Engineer: The target is a lipocalin-like domain-containing protein from Chloroflexota, possibly a single domain of it.

Target sequence: MIPSILGKWQQPAGQAFAGLWFQFNCDGTFQAGYPEMGITSSGTYQAQEGLIEMDQTQHTLGLTGHFDGRYSIEGNMLILNLADLGTPRSDSLEGRNRRLYQKVSE

Starting minibinder: MSLLEELLEIVKGKKEILASKLFKIAQGELAVVITRENGKNIMYALLRDKNGVETYPARIVSDRMVEIFIKDEDEFVRAIQ

This is the structural model for those sequences.
């Protein structure tokens, strides 16, 4: 059983893309941003049992499409491995697309 | 002419070009050129998809992101998509 992905998650200091964040809403929408690049995006998602699918319908540079991925949650830590846009998800959480996020307190 | 050559013509005569790349992506092509202008790194982009070519506003980018762009183009794409 994997806990809910709901909420806002941000790559912490020390990560490759520190400050990059995702927000997963209960209505099936998501937002994302990377302030260092001035990029935001949004769309819809479905996440269940460690598998996530995201349809990015809006992006600052017009980069839209489908993400396939895997995730796990341990307390306030999200590990997310999204394949590149338009490619199938990896067989595991491991690999160079693996990123660590922390739950954003508010 | 390629999308990258189009973008290079648009920025021709501007300051020093630090790096350029044409990315093949699922929806089409993304051309990116990074220049050095007045002490700042400036990113220019064009996207070509089934609907045509779209130009995006120039953006200031960090030295760290320029380094990633130069050294690891795949990692750069992961950062922006």
């Amino acid at each position: 059983m994997i806990p809910s992905i709901l909420g806002k998650w941000q790559q912490p200091a020390g990560q490759a893309f520190a400050g990059l964040w995702f927000q997963f809403n209960c209505d099936g929408t998501f937002q994302a941003g990377y302030p260092e690049m001035g990029i935001t995006s949004s769309g819809t998602y479905q996440a269940q049992e460690g598998l996530i699918e995201m349809d990015q319908t809006q992006h600052t540079l017009g980069l839209t499409g489908h993400f396939d991925g895997r995730y796990s949650i341990e307390g306030n830590m999200l590990i997310l491995n999204l394949a590149d846009l338009g490619t199938p998800r990896s067989d595991s959480l491991e690999g160079r697309n693996r990123r660590l996020y922390q739950k954003v307190s508010e | 002419m390629s999308l990258l050559e189009e973008l290079l013509e648009i920025v021709k005569g501007k300051k020093e070009i630090l790096a350029s790349k044409l990315f093949k992506i699922a929806q089409g092509e993304l051309a990116v050129v990074i220049t050095r202008e007045n002490g700042k790194n400036i990113m220019y982009a064009l996207l070509r998809d089934k609907n045509g070519v779209e130009t995006y506003p120039a953006r200031i980018v960090s030295d760290r992101m320029v380094e990633i762009f130069i050294k690891d183009e795949d990692e750069f794409v992961r950062a922006i998509q």

All structures and effects here are computed, and none is confirmed by experiment.

What do A26I, M65F and A79V do to the binder?

Analyst: The predicted effect is strongly negative, with no reliable pose. Helix residues M65 and A79 both rest against target Y34 in the parent sequence, so larger side chains may crowd that patch.

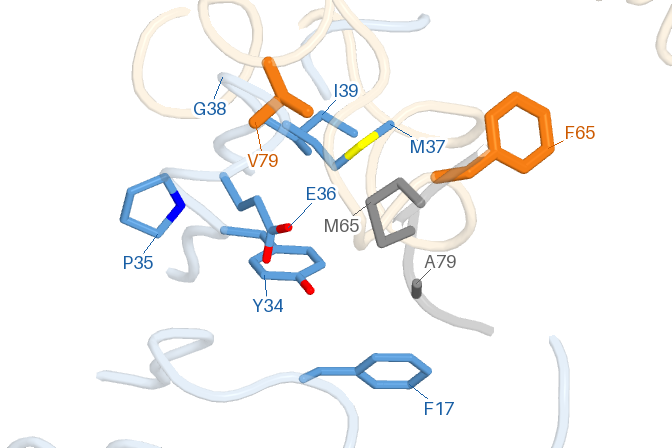
M65F and A79V, overlaid on the parent's pose near target F17, Y34 and M37, with old side chains gray, new ones orange and target residues blue. Throughout, dashed lines are the polar contacts of just the one model drawn; the text counts only contacts that most of the models share.

Engineer: And R64L, E75R and I80F?

Analyst: That mutant ranks lower, and its placement is uncertain. It removes the salt bridges from R64 to target E36 and from E75 to target R99. Phenylalanine may also fit poorly where I80 meets target I39 and L63.

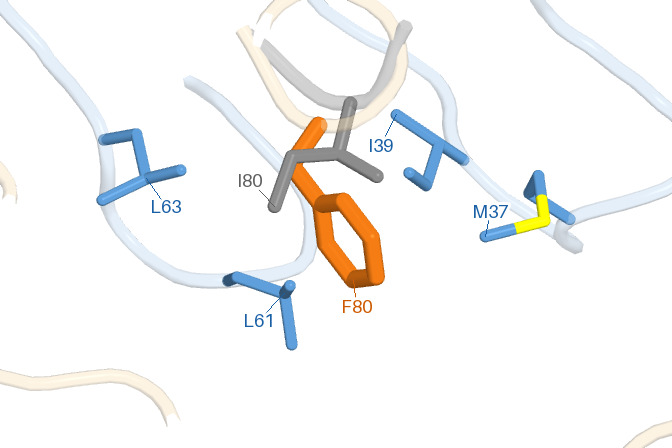
I80F beside target M37, I39, L61 and L63.

Engineer: What about Y56I, S62A and E75P?

Analyst: A large predicted loss, without a dependable pose. The new side chains cannot make Y56's hydrogen bond to the target L61 backbone or S62's to target E36, and proline could distort the third helix.

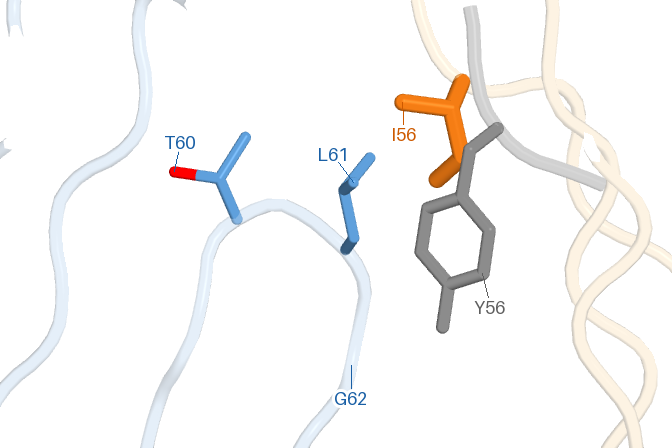
Y56I near target T60, L61 and G62.

Engineer: How do L47A, I68W and A79L fare?

Analyst: They are predicted to diminish binding. Strand residue 47 loses its packing on target G62, and nearby Y56 and R59 lose hydrogen bonds to the target backbone. W68 reaches target A16 and L79 still meets target F17 and Y34, evidently without compensating.

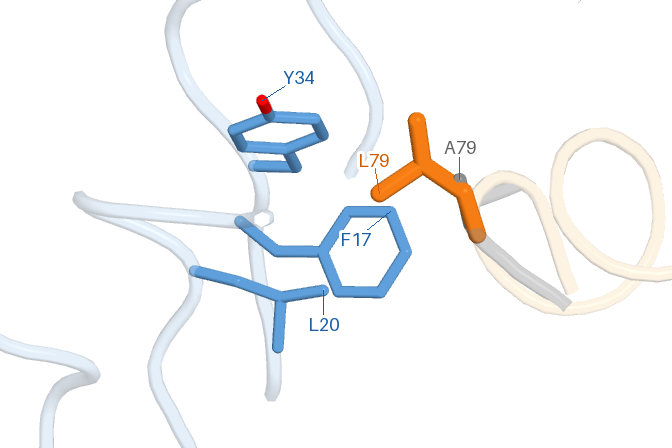
A79L with target F17, L20 and Y34.

Engineer: Suppose we take V61L, E75R and R78Y.

Analyst: This ranks far lower and cannot be placed reliably. V61's fit against target M37 may change, tyrosine cannot keep R78's salt bridge to target D84, and R75 would face target R99, a like charge.

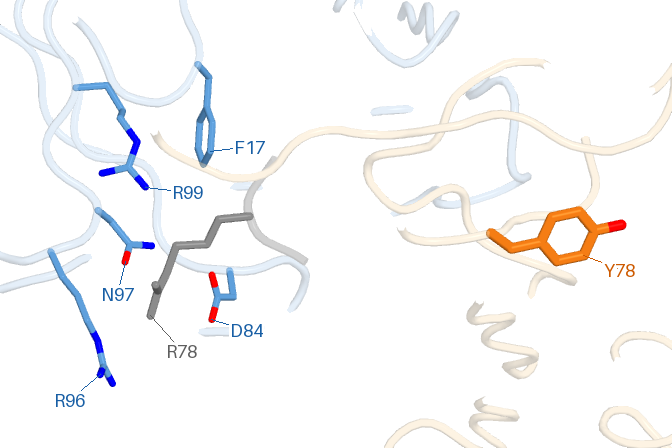
R78Y overlaid on the parent's pose, among target F17, D84, R96, N97 and R99.

Engineer: What happens with I25V, L30A and I68Q?

Analyst: The predicted effect is sharply negative, and the pose is unresolved. I25 and I68 only graze the target, but L30 lies against target L63. Trimming strand residues 25 and 30 may weaken that patch or the binder's own core.

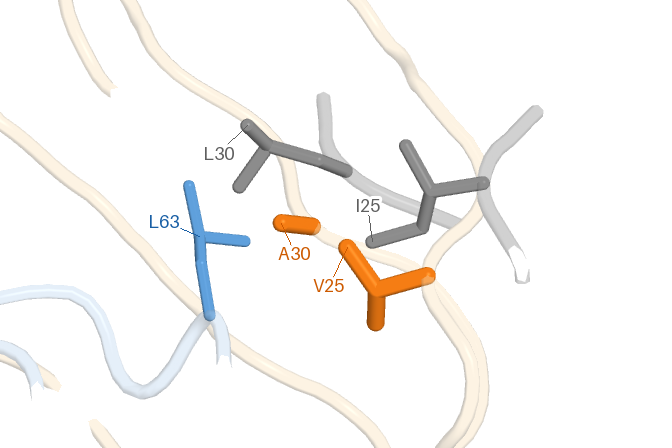
I25V and L30A near target L63.

Engineer: And Q27L, R59Q and Q81R?

Analyst: The ranking is essentially unchanged, so the parent sequence stays. Loop residues 27 and 59 trade backbone hydrogen bonds for packing on target L63 and T60, respectively. Terminal R81 keeps target F67 and bonds to the backbone of target L82 and A83 in place of the D84 contact. These exchanges may balance out.

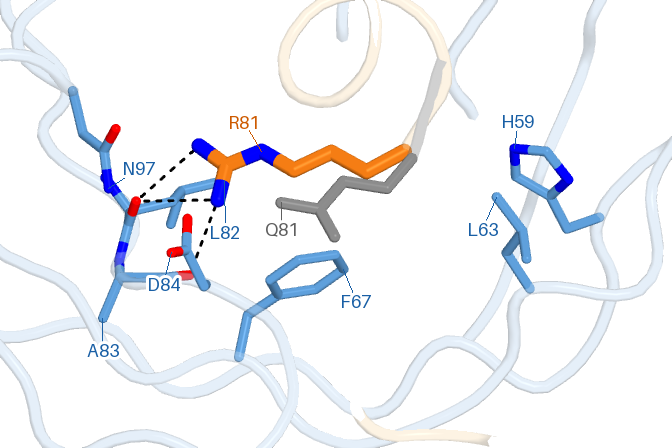
Q81R among target F67, L82, A83 and D84.

Engineer: What of R59M, R64L and E75S?

Analyst: A predicted loss, with no trustworthy pose. Methionine cannot make R59's hydrogen bond to target G38, and the salt bridges to target E36 and R99 again go together, which may be the greater cost.

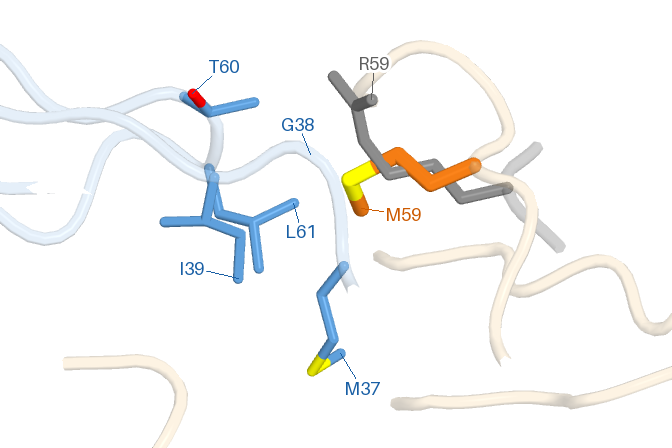
R59M near target M37, G38 and T60.

Engineer: How about Q27N, R59G and Q81E?

Analyst: The mutant ranks much lower, its position undetermined. These sites tolerated other replacements, so the chemistry probably matters. Asparagine may fall short of the target G62 and T64 backbone, glycine loosens a loop, and E81 would put an acid beside target D84.

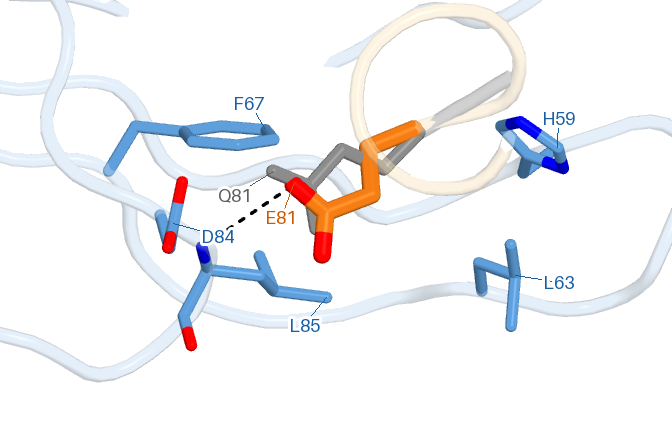
Q81E beside target F67, D84 and L85.

Engineer: What do Y56K, R64K and R78E give?

Analyst: A predicted gain, and this becomes the parent sequence. R78 bridged to target D84 but sat close to target R96 and R99. E78 instead pairs with R99, so removing repulsion is a plausible contributor. K64 now leans on target E36 and M37 without the old polar bonds, while K56 has no lasting contact.

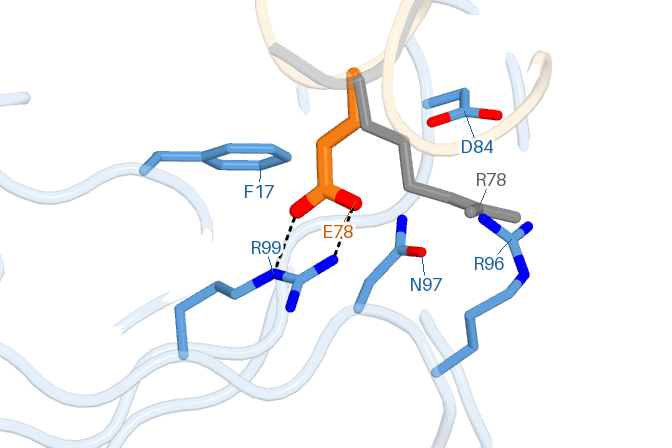
R78E among target F17, D84, R96 and R99.

Engineer: From there, A58V, E75D and E78L?

Analyst: They are predicted to boost binding greatly, and all carry forward. In this parent, E75 simply packs against target F17. The shorter D75 adds salt bridges to target R96 and R99, while L78 gives up its salt bridge but stays against target F17 and N97. Loop residue V58 makes no stable contact, though K56 now meets target L61, and Q27 and R59 regain backbone hydrogen bonds. Better charge pairing is a likely reason, but no mutation is tested alone.

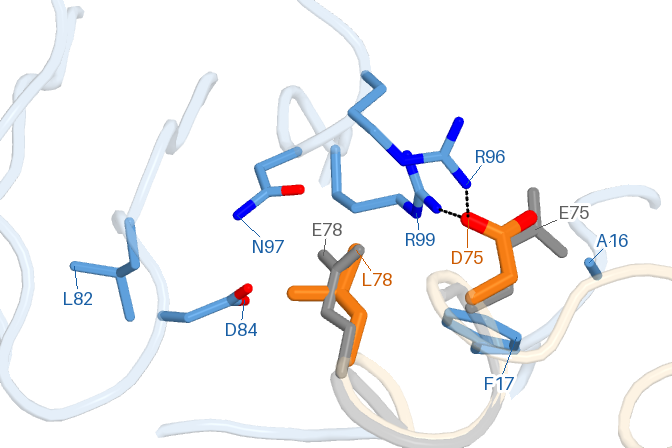
E78L and E75D near target F17, R96, N97 and R99.

Engineer: What about V61E, V77L and L78E?

Analyst: The predicted effect is neutral, and the parent sequence is kept. Position 61 leaves target M37, position 77 stays off the interface, and E78 restores its bridge to target R99. Leucine at 78 therefore seems dispensable.

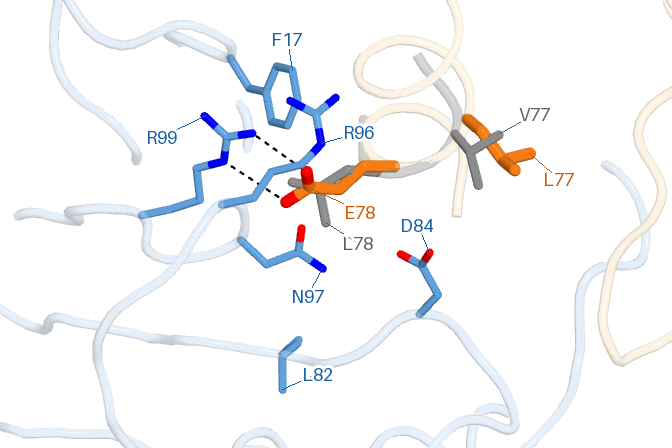
L78E and V77L, with target F17, N97 and R99.

Engineer: And L78E with M43L and L46H?

Analyst: A large predicted loss. E78 behaves as in the previous mutant, which points toward the strand mutations. L43 loses methionine's packing on target M37 and L61. Position 46 stays clear of the target, so histidine there could act through the fold.

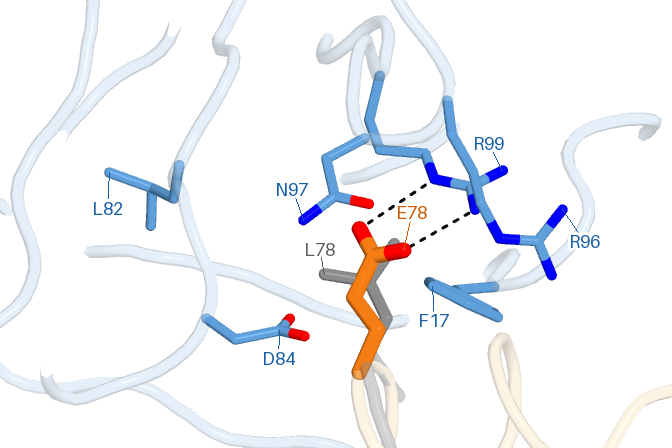
L78E beside target F17, R96 and R99.

Engineer: How do K56Y, D72N and L78K do?

Analyst: They rank far lower, with no settled pose. Tyrosine replaces the lysine lying on target L61, N72 removes a loop salt bridge to target R96, and K78 adds positive charge near the target's arginines. The charge changes are plausible causes.

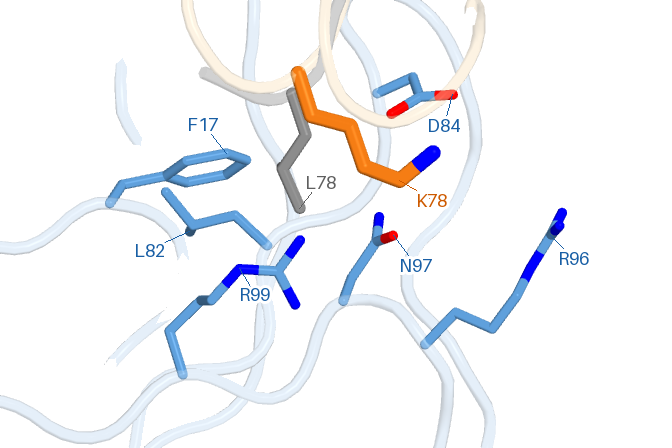
L78K near target D84, R96 and R99.

Engineer: What about I60H, I80N and Q81R?

Analyst: They are predicted to diminish binding severely, leaving the placement in doubt. Q81R appeared in a neutral mutant, and I60 only brushes the target. I suspect I80N, which puts a polar group against hydrophobic target M37, I39 and L63.

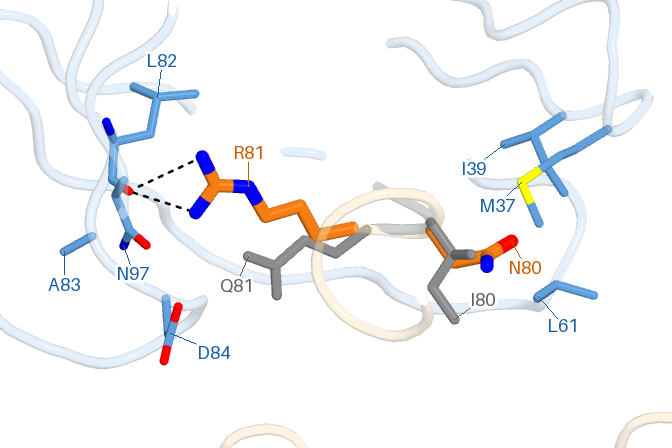
Q81R and I80N, with target M37, I39, L82 and D84.

Engineer: And L47Y, K64N and L78M?

Analyst: The predicted effect is strongly negative. In the parent sequence, K64 bridges to target E36 and bonds to the target A16 backbone; the short, neutral N64 does neither. Y47 adds contact with target L63 and M78 with target R99, but extra packing apparently cannot compensate.

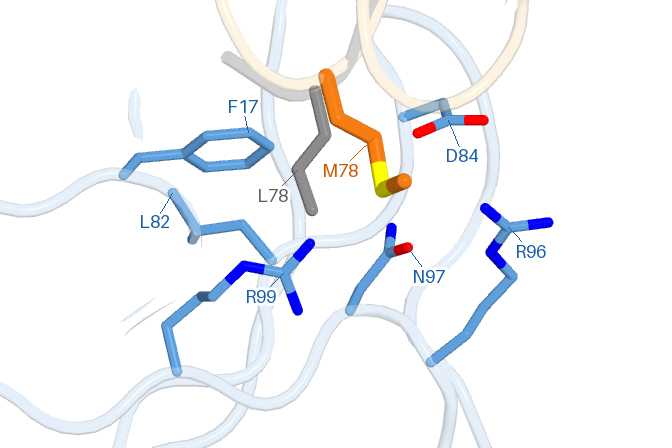
L78M beside target F17, N97 and R99.

Engineer: What follows from L78A, A79L and Q81E?

Analyst: The mutant ranks lower, and the binder shifts. A78 no longer reaches target F17 or N97, L79 loses target Y34, and E81 replaces a hydrogen bond to target D84 with a likely repulsion.

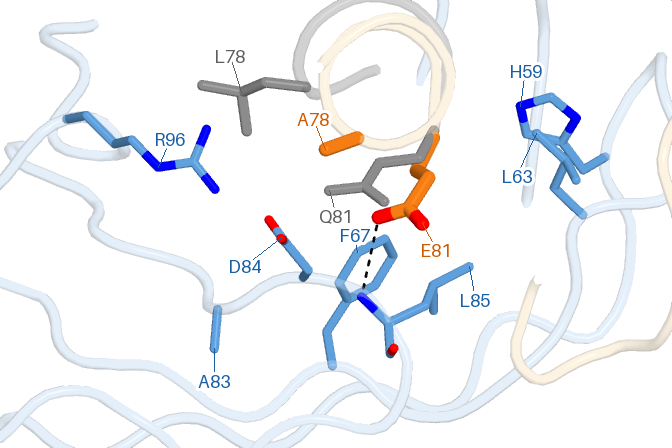
Q81E and L78A near target F67, D84, L85 and R96.

Engineer: And M43W, I68L and L78R?

Analyst: A steep predicted loss. W43 swaps target M37 for I39, and L68 moves from target F17 to M37. R78 recovers its bridge to target D84 but again sits near target R96. Q27 also loses its backbone hydrogen bonds, though that happened in a neutral mutant too. Bulk and repulsion may both contribute.

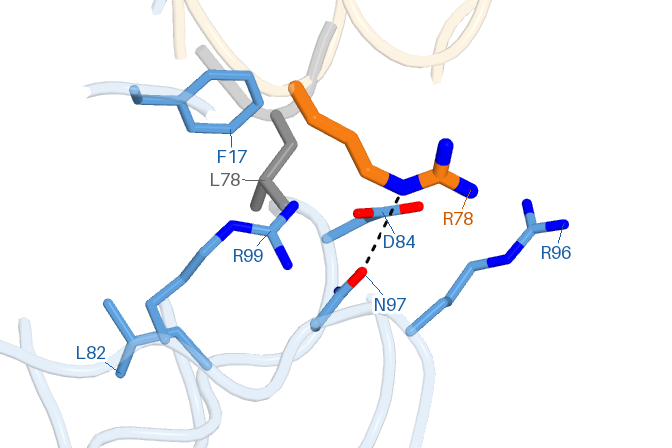
L78R among target F17, D84, R96 and N97.

Engineer: Which design ranks highest overall?

Analyst: The one carrying Y56K, A58V, R64K, E75D and R78L. It ranks far above the start, with a confidently predicted interface.

Final sequence: MSLLEELLEIVKGKKEILASKLFKIAQGELAVVITRENGKNIMYALLRDKNGVETKPVRIVSDKMVEIFIKDEDDFVLAIQ

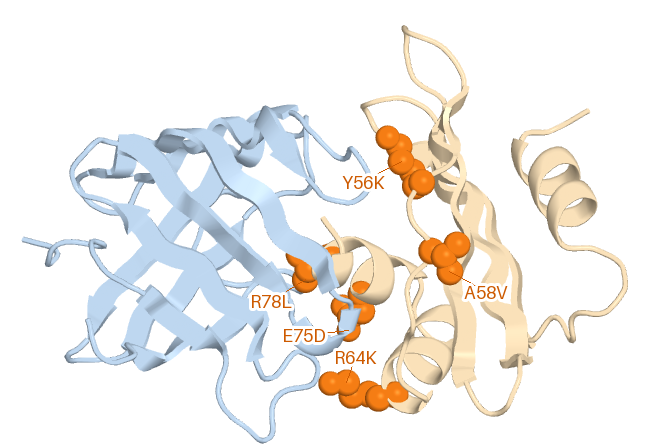
The final complex, with the target pale blue, the binder pale orange and the changed side chains as orange spheres.

Engineer: So what does this target want from a binder?

Analyst: The predictions favor charge matching around a hydrophobic center, though grouped mutations make each preference an inference. Binder D72 and D75 supply acids for target R96 and R99, and a base at 64 pairs with target E36, which S62 also hydrogen-bonds. Position 78 accepts leucine or glutamate against target F17.

Binder M43, M65, F76 and I80 cover target M37, L30 and I80 meet target L63, and small A79 fits against target F17 and Y34. Binder Q27 and R59 bond to the target backbone and Q81 to target D84, although these three tolerate some substitution.

The predictions disfavor positive charge at binder 75 or 78, a neutral residue at 64, an acid at 81, extra bulk at 79, and replacing the well-fitted hydrophobic side chains at 30, 43, 47, 65 and 80.